Redesigning a nanobody against CheA

The target is CheA from Gammaproteobacteria, a signal transduction histidine kinase; the sequence here may be a single domain. Its binding site is mostly helical, with hydrophobic side chains set among acidic and amide-bearing ones.

Target sequence: MTTKTVPFSARISIEDAEFISTLSYEGAHTPSDKLRALLAETRNKRANFDNFAANLAQMTEWLQQLSRPLLVRQQQLQLRTEGINRVLDALPELLAILQTAAARSPQLNIRELQEAEGQTMQQVLNILSLLLPLAVTQPQQTTQQGVIKLAELITQHHAATQGAQQ

Starting nanobody: QVQLQESGGGLVQPGGSLRLSCAASGFTIEDYYMSWVRQAPGEGREWVSSIGRGFGSTYYADSVKGRFTIARDNVKNTLYLLMDSLKSDDTAVYYCARFDARSPGYDSWGQGTQVTVSS

The two are predicted to dock like this:
């Protein structure tokens, strides 16, 4: 119940006052309420830099600056760029893995850093899995060359592994 | 219609174990980033664990890492949370939630299942 509060006053620019008035937070009606909500939001974001779920939400929001105009243009031209769309859909998770690891880096031990490495590699393989059906079924020349190269590398590794076990 | 239904909560002693289930309908669970989120009495919602799309990388909050395991059964279209070494601090309503990677936040929630850890 009892939340400690202190009175605080400051002069702010007209521009900052106008910015505060444009903010929309649930339950925040006065400029003071909006300022308190903005501070709480900012404090929350800082406290959550080492939290994966918070980073995923943040990266998703940030990447909308890329995805939204591209989706608008696809609609205008009536052209689906599925490869771009699937990459943009999957990037927030990859970035969240990396941002979480970076934020935690002063305290990561060897095992935790190896875990971040594994998560990163697994997400790259997930992205590949999402793209491969597109690359195989509607091939473009440069994409087809890439698919063949990957297949060769996988085949060489598999053959070496089977030979070692025989 | 998208629905999420949690089950498996209950009363358990400290050190005990529970398995929560979240049955999903109206969508394929493998195609979405799925999470467990909990809310203790008088507290805000706290993210617990998530599992990614496809291969399903798993992620855990520090408070539960090493004790909880998230899992997914794509055939049953069901999400699980295996909870071991339970503590009184784990007492909460546990929600299953679906994340839309194109819109930050959870777009679907279950009704929750109560987990109570007390001696």

All structures and shifts in binding described here come from computation, not experiment. Residues are numbered sequentially along each chain, not by an antibody scheme. Every swap is in the binder, and each candidate is built from, and compared with, the best design so far.

1. What does F55T/S57H do in the CDR2 loop? Prediction: It underperforms badly in silico, so the starting design stays. Originally, F55 rests against target Q122, L125 and N126, and S57 hydrogen-bonds to target Q122. The candidate has no reliable modelled placement, so its contacts are unknown and neither swap can be singled out.

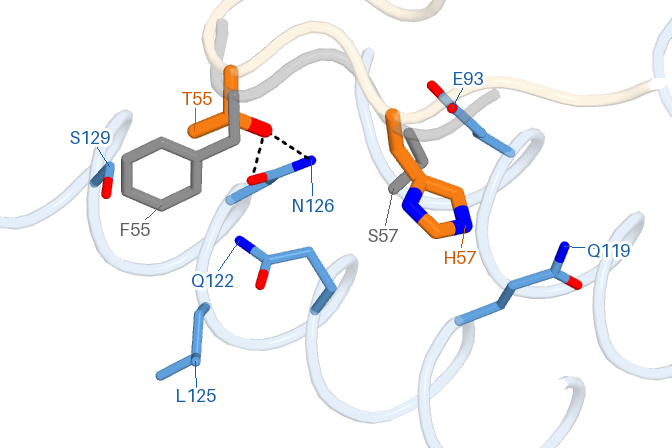
F55T/S57H near target Q122, L125 and N126, with old side chains gray, new ones orange and target residues blue. The close-ups each come from a single predicted structure, whose polar contacts are dashed; the text goes by what most predictions agree on, which may be fewer bonds.

2. How does R102T/P104S fare in CDR3? Prediction: It outperforms the start in silico, and both swaps are kept. T102 gives up arginine's salt bridge to target D89 and only grazes the surface. S104 retains proline's contact with target T60 and E61 and adds a hydrogen bond to the E61 backbone, while the backbone of binder A101 bonds to target Q64. These gains may outweigh the losses, which include CDR2 backbone bonds to target N126.

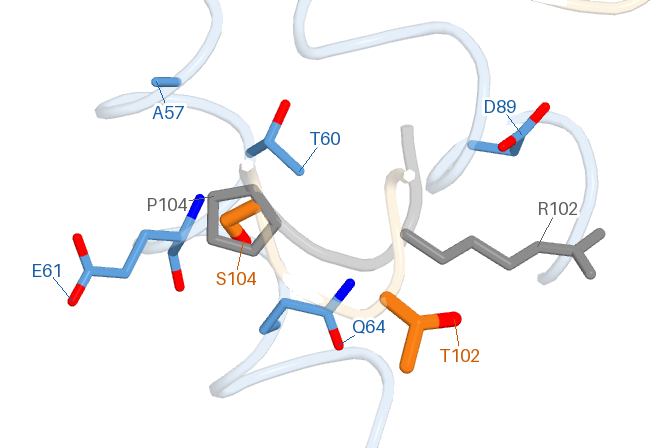
R102T/P104S beside target T60, E61, Q64 and D89.

3. What follows from F99G in CDR3? Prediction: The candidate is expected to bind worse and is dropped. The F99 ring covers target L56, A57 and T60, whereas glycine makes no lasting contact. Nearby hydrogen bonds to target E61 and Q64 also vanish, suggesting that the ring helps position the loop.

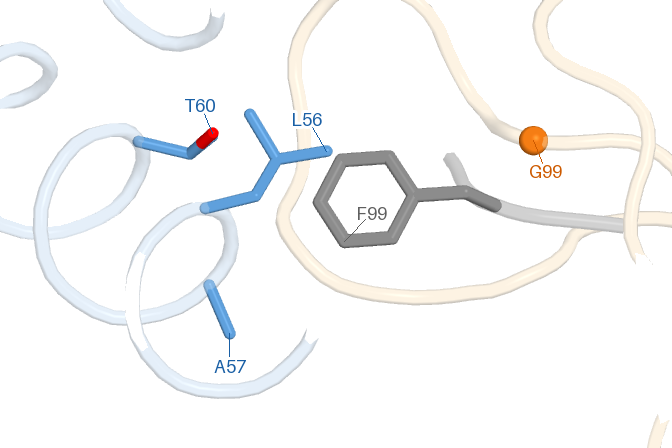
F99G facing target L56, A57 and T60.

4. What about Y33R/S104T, in CDR1 and CDR3? Prediction: It is computed to bind far worse and is discarded. Y33 contacts target L56 and hydrogen-bonds to E93, while S104 bonds to target E61. Arginine might seem to suit an acidic neighbour, but no dependable complex emerges to show what either swap does.

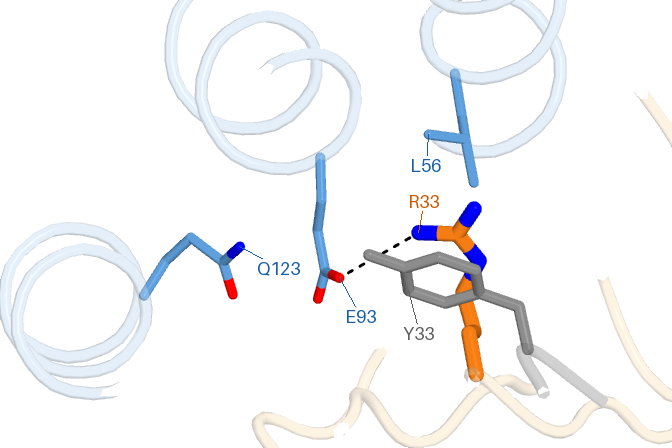
Y33R near target L56, E93 and Q123.

5. How does S57T compare in CDR2? Prediction: It runs about level in silico and is not adopted. S57 now only brushes target E93 and Q122. Threonine sits against target Q119 and Q122 and hydrogen-bonds to the latter, yet the added contact brings no clear benefit.

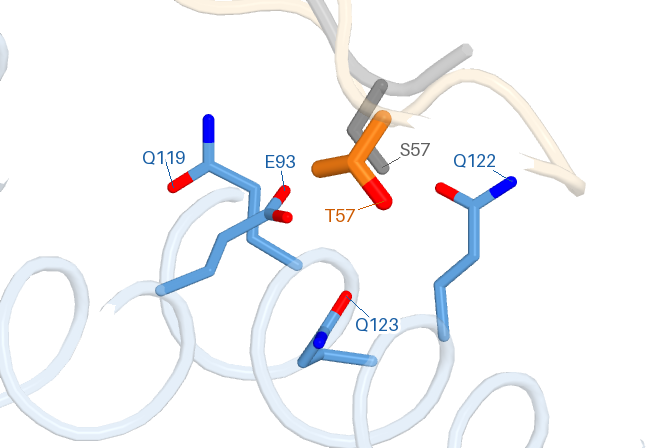
S57T beside target Q119 and Q122.

6. What happens with A101V/T102R in CDR3? Prediction: The pair underperforms in silico and is set aside. Valine adds contact with target T60 and D89. The returning arginine bonds to target Q64 through its backbone without regaining its salt bridge, and binder S104 loses its bond to target E61. The extra bulk may disturb the loop.

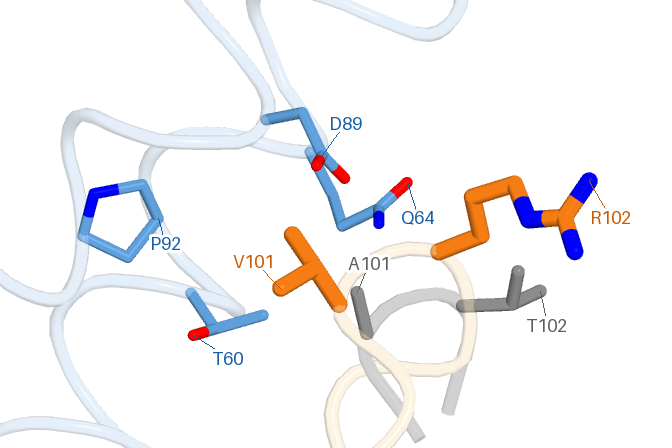
A101V/T102R near target T60, Q64 and D89.

7. What does S104G do in CDR3? Prediction: Modelled binding is worse, so serine stays. Glycine merely skims the target helix, giving up serine's close fit against T60 and E61 and its bond to the E61 backbone. The missing hydroxyl, greater flexibility, or both could be responsible.

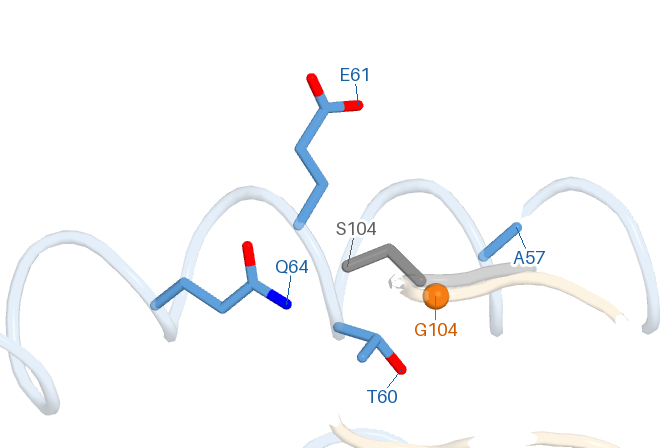
S104G beside target A57, T60, E61 and Q64.

8. How does S57N fare in CDR2? Prediction: It outperforms the best design so far in silico and is carried forward. Where serine scarcely reaches the target, asparagine lies against Q119 and Q122 and hydrogen-bonds to the Q119 backbone. Binder R53 and F55 regain backbone bonds to target N126, and F55 adds one to Q122, so the longer amide may seat the whole loop.

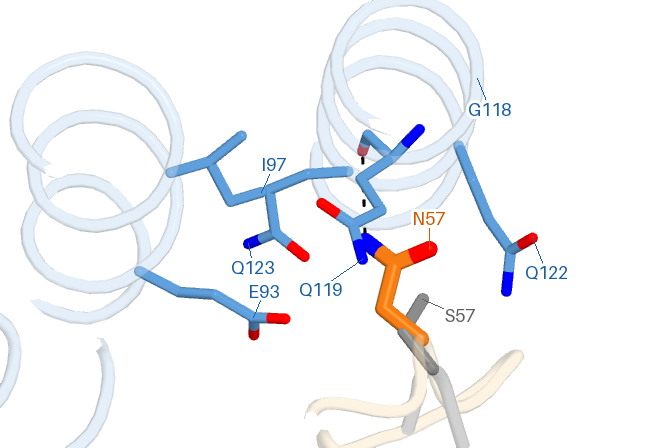
S57N near target G118, Q119 and Q122.

9. What comes of N57E/Y59M in CDR2? Prediction: This candidate underperforms by a wide margin in silico and is rejected. It replaces both the amide bonded to target Q119 and the tyrosine that touches target F52, I97 and Q119 and bonds to E93. Losing the ring or adding an acid near E93 could hurt, but the new arrangement is too uncertain to tell.

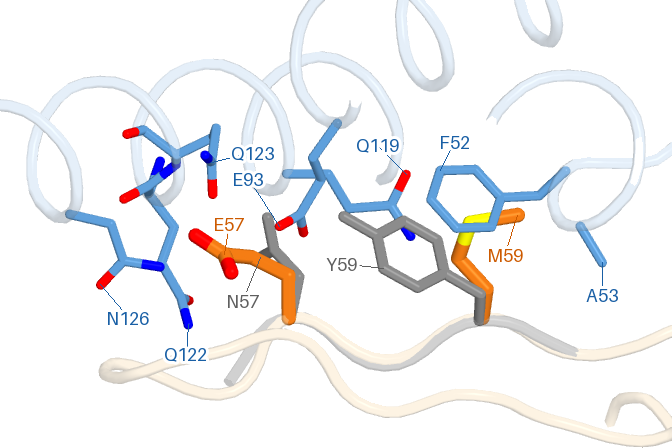
N57E/Y59M laid onto the earlier design's pose, near target F52, E93 and Q119.

10. What about T28D/N57S, in CDR1 and CDR2? Prediction: It is expected to bind worse, and neither swap is kept. Position 28 makes no lasting contact as either residue. Serine at 57 surrenders the bonds gained in candidate 8, which probably explains the decline.

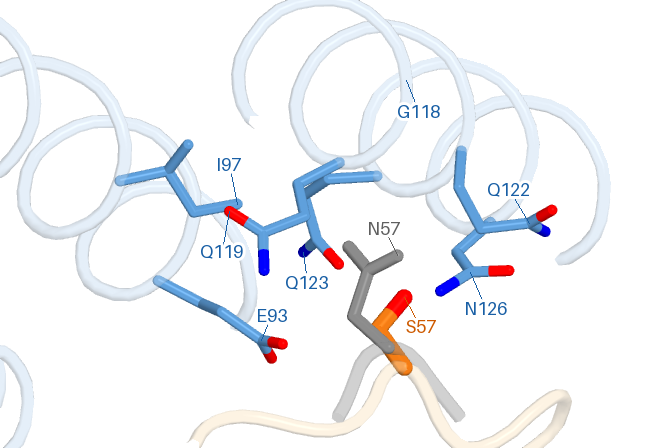
N57S near target Q119, Q122 and N126.

11. How does S50M/A101S compare, in CDR2 and CDR3? Prediction: It is computed to bind better and becomes the best design so far. S50 has no stable target partner, but methionine reaches the hydrophobic patch of target F52, A53 and L56. S101 keeps alanine's backbone bond to target Q64. The backbone of binder Y60 gains a bond to target R104, while those from binder R53 and F55 to target Q122 and N126 disappear. Covering the patch is a plausible cause, though neither swap is tested alone.

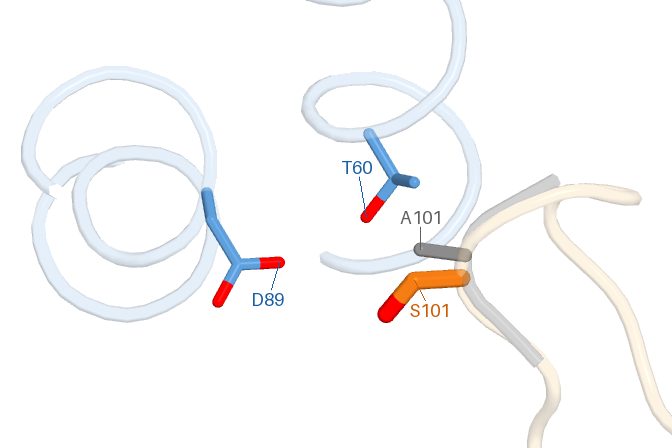
A101S beside target T60 and D89.

12. What happens with F55T/Y59A in CDR2? Prediction: Far worse binding is expected, and the candidate is dropped. T55 only grazes target N126, where phenylalanine lay against Q122 and N126. A59 still meets target F52 but loses E93, I97 and Q119. Shrinking both rings probably leaves too much surface uncovered.

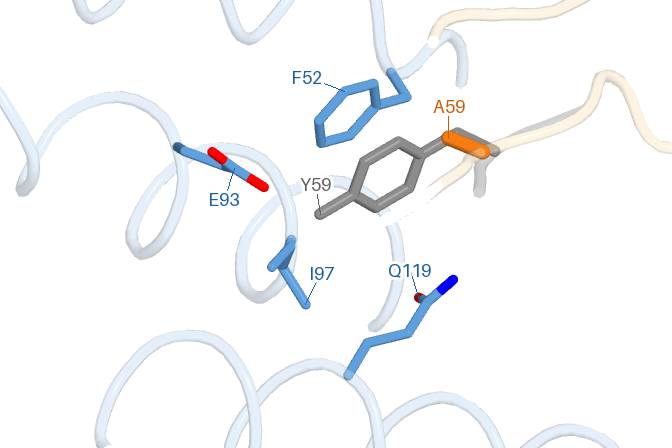
Y59A among target F52, E93, I97 and Q119.

13. What does F55L/S101F do, in CDR2 and CDR3? Prediction: It underperforms in silico and is not kept. Leucine preserves contact with target Q122 and N126, and F101 adds contact with target T60, D89 and P92, but binder Y60 loses its bond to target R104. A large nonpolar ring may be a poor neighbour for charged D89.

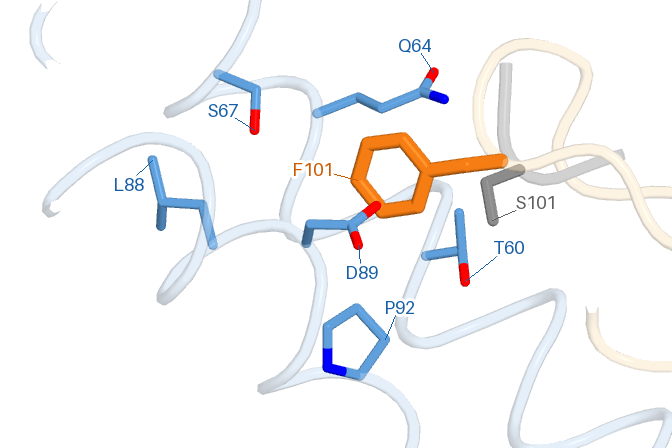
S101F near target T60, D89 and P92.

14. How does F55N/N57T fare in CDR2? Prediction: Computed binding is about unchanged, so the best design so far stands. N55 loses the ring's contacts, and T57 touches target Q119 without asparagine's hydrogen bond. Binder D62 gains contact with target R104, but the contacts do not fully explain the tie.

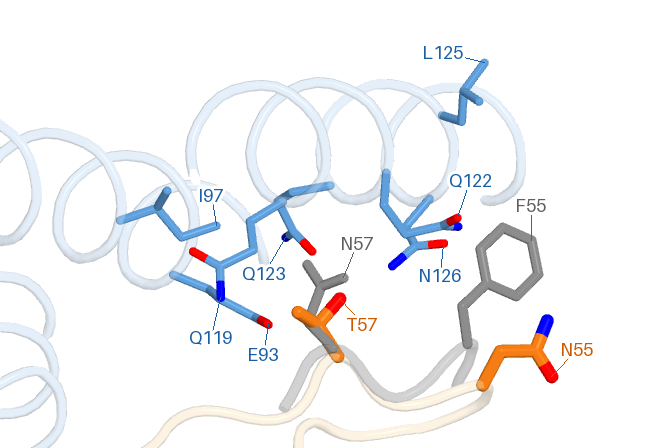
F55N/N57T near target Q119, Q122 and N126.

15. What follows from Y59E in CDR2? Prediction: It underperforms severely in silico, and tyrosine stays. Glutamate touches target F52 and hydrogen-bonds to Q119, but abandons I97 and E93, and binder N57 no longer lies against Q119. The likely costs are lost aromatic packing and a negative charge where tyrosine donated a hydrogen bond to acidic E93.

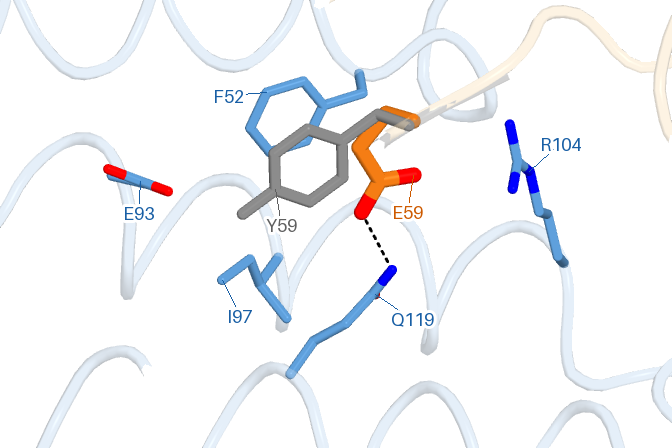
Y59E among target F52, E93, I97 and Q119.

16. What about M50S/F99G, in CDR2 and CDR3? Prediction: The pair is expected to bind worse and is discarded. Neither small residue holds the target patch from F52 to T60 that methionine and phenylalanine cover together. Binder Y33 also trades target E93 for F52. Regained CDR2 backbone bonds apparently cannot compensate.

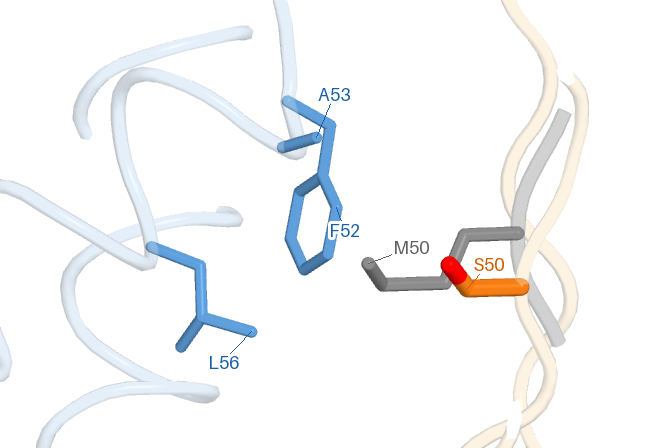
M50S facing target F52, A53 and L56.

17. How does D100L compare in CDR3? Prediction: It roughly ties in silico and is not adopted. Neither aspartate nor leucine steadily contacts the target, which may be why such different chemistry matters so little.

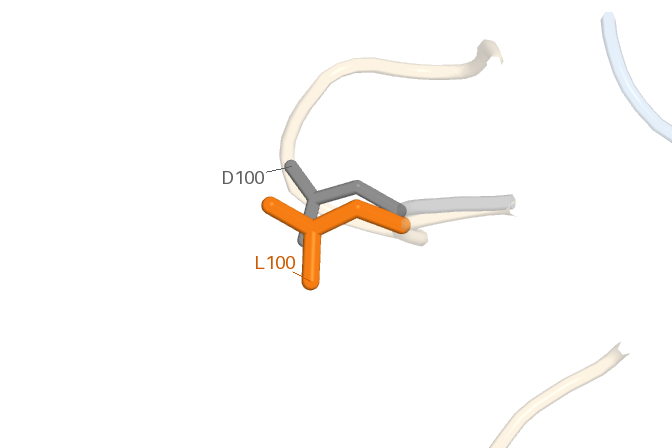
D100L, with no target residue close enough to draw.

18. What comes of F55V/S101G, in CDR2 and CDR3? Prediction: Modelled binding stays about the same, and neither swap is kept. V55 only brushes target Q122, G101 and binder T102 lose their backbone bonds to target Q64, and binder F99 and S104 lose contact with target T60. The contacts do not explain why this is tolerated.

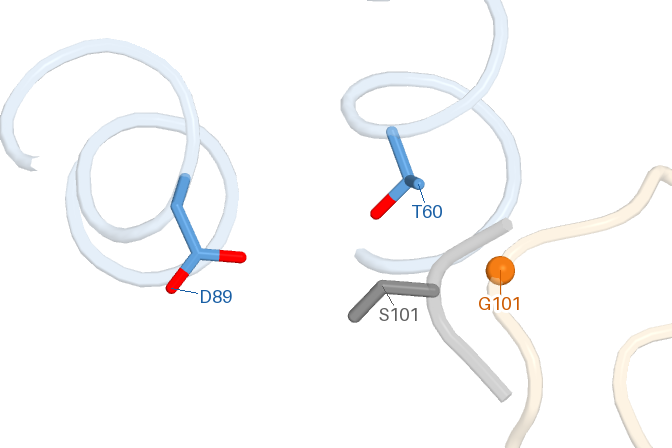
S101G beside target T60 and D89.

The best design overall is candidate 11, carrying S50M/S57N/A101S/R102T/P104S. It is predicted to bind far better than the start, with moderate confidence in the modelled interface.

Final nanobody: QVQLQESGGGLVQPGGSLRLSCAASGFTIEDYYMSWVRQAPGEGREWVSMIGRGFGNTYYADSVKGRFTIARDNVKNTLYLLMDSLKSDDTAVYYCARFDSTSSGYDSWGQGTQVTVSS

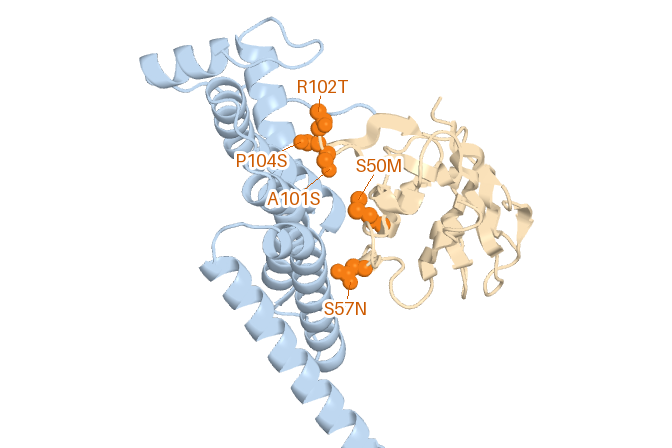
The final complex, with the target pale blue, the binder pale orange and side chains that differ from the start as orange spheres.

The predictions favor a binder that covers the target's hydrophobic patch around F52, A53 and L56, here with W47, M50 and F99. They also favor tyrosines at binder 59 and, less certainly, 33, each combining a ring for packing with a hydrogen bond to target E93. Salt bridges from binder R53, D62 and K65 to target D89, R104 and E115 flank this core, though no swap tests them.

Around the core, compact polar side chains are favored: asparagine at binder 57 for the target Q119 backbone, and serine at 104, introduced with threonine at 102, for the target E61 backbone. Small residues suit position 101. Position 100 accepts leucine, and 55 can lose its ring in some pairings, although both candidates with threonine there fare far worse.

The predictions argue against an acid at binder 59 and glycine at 99 or 104. On the evidence of paired swaps only, they also discourage bulk at 101, arginine at 33, histidine or glutamate at 57, and alanine or methionine at 59. Extra contact alone does not ensure better predicted binding.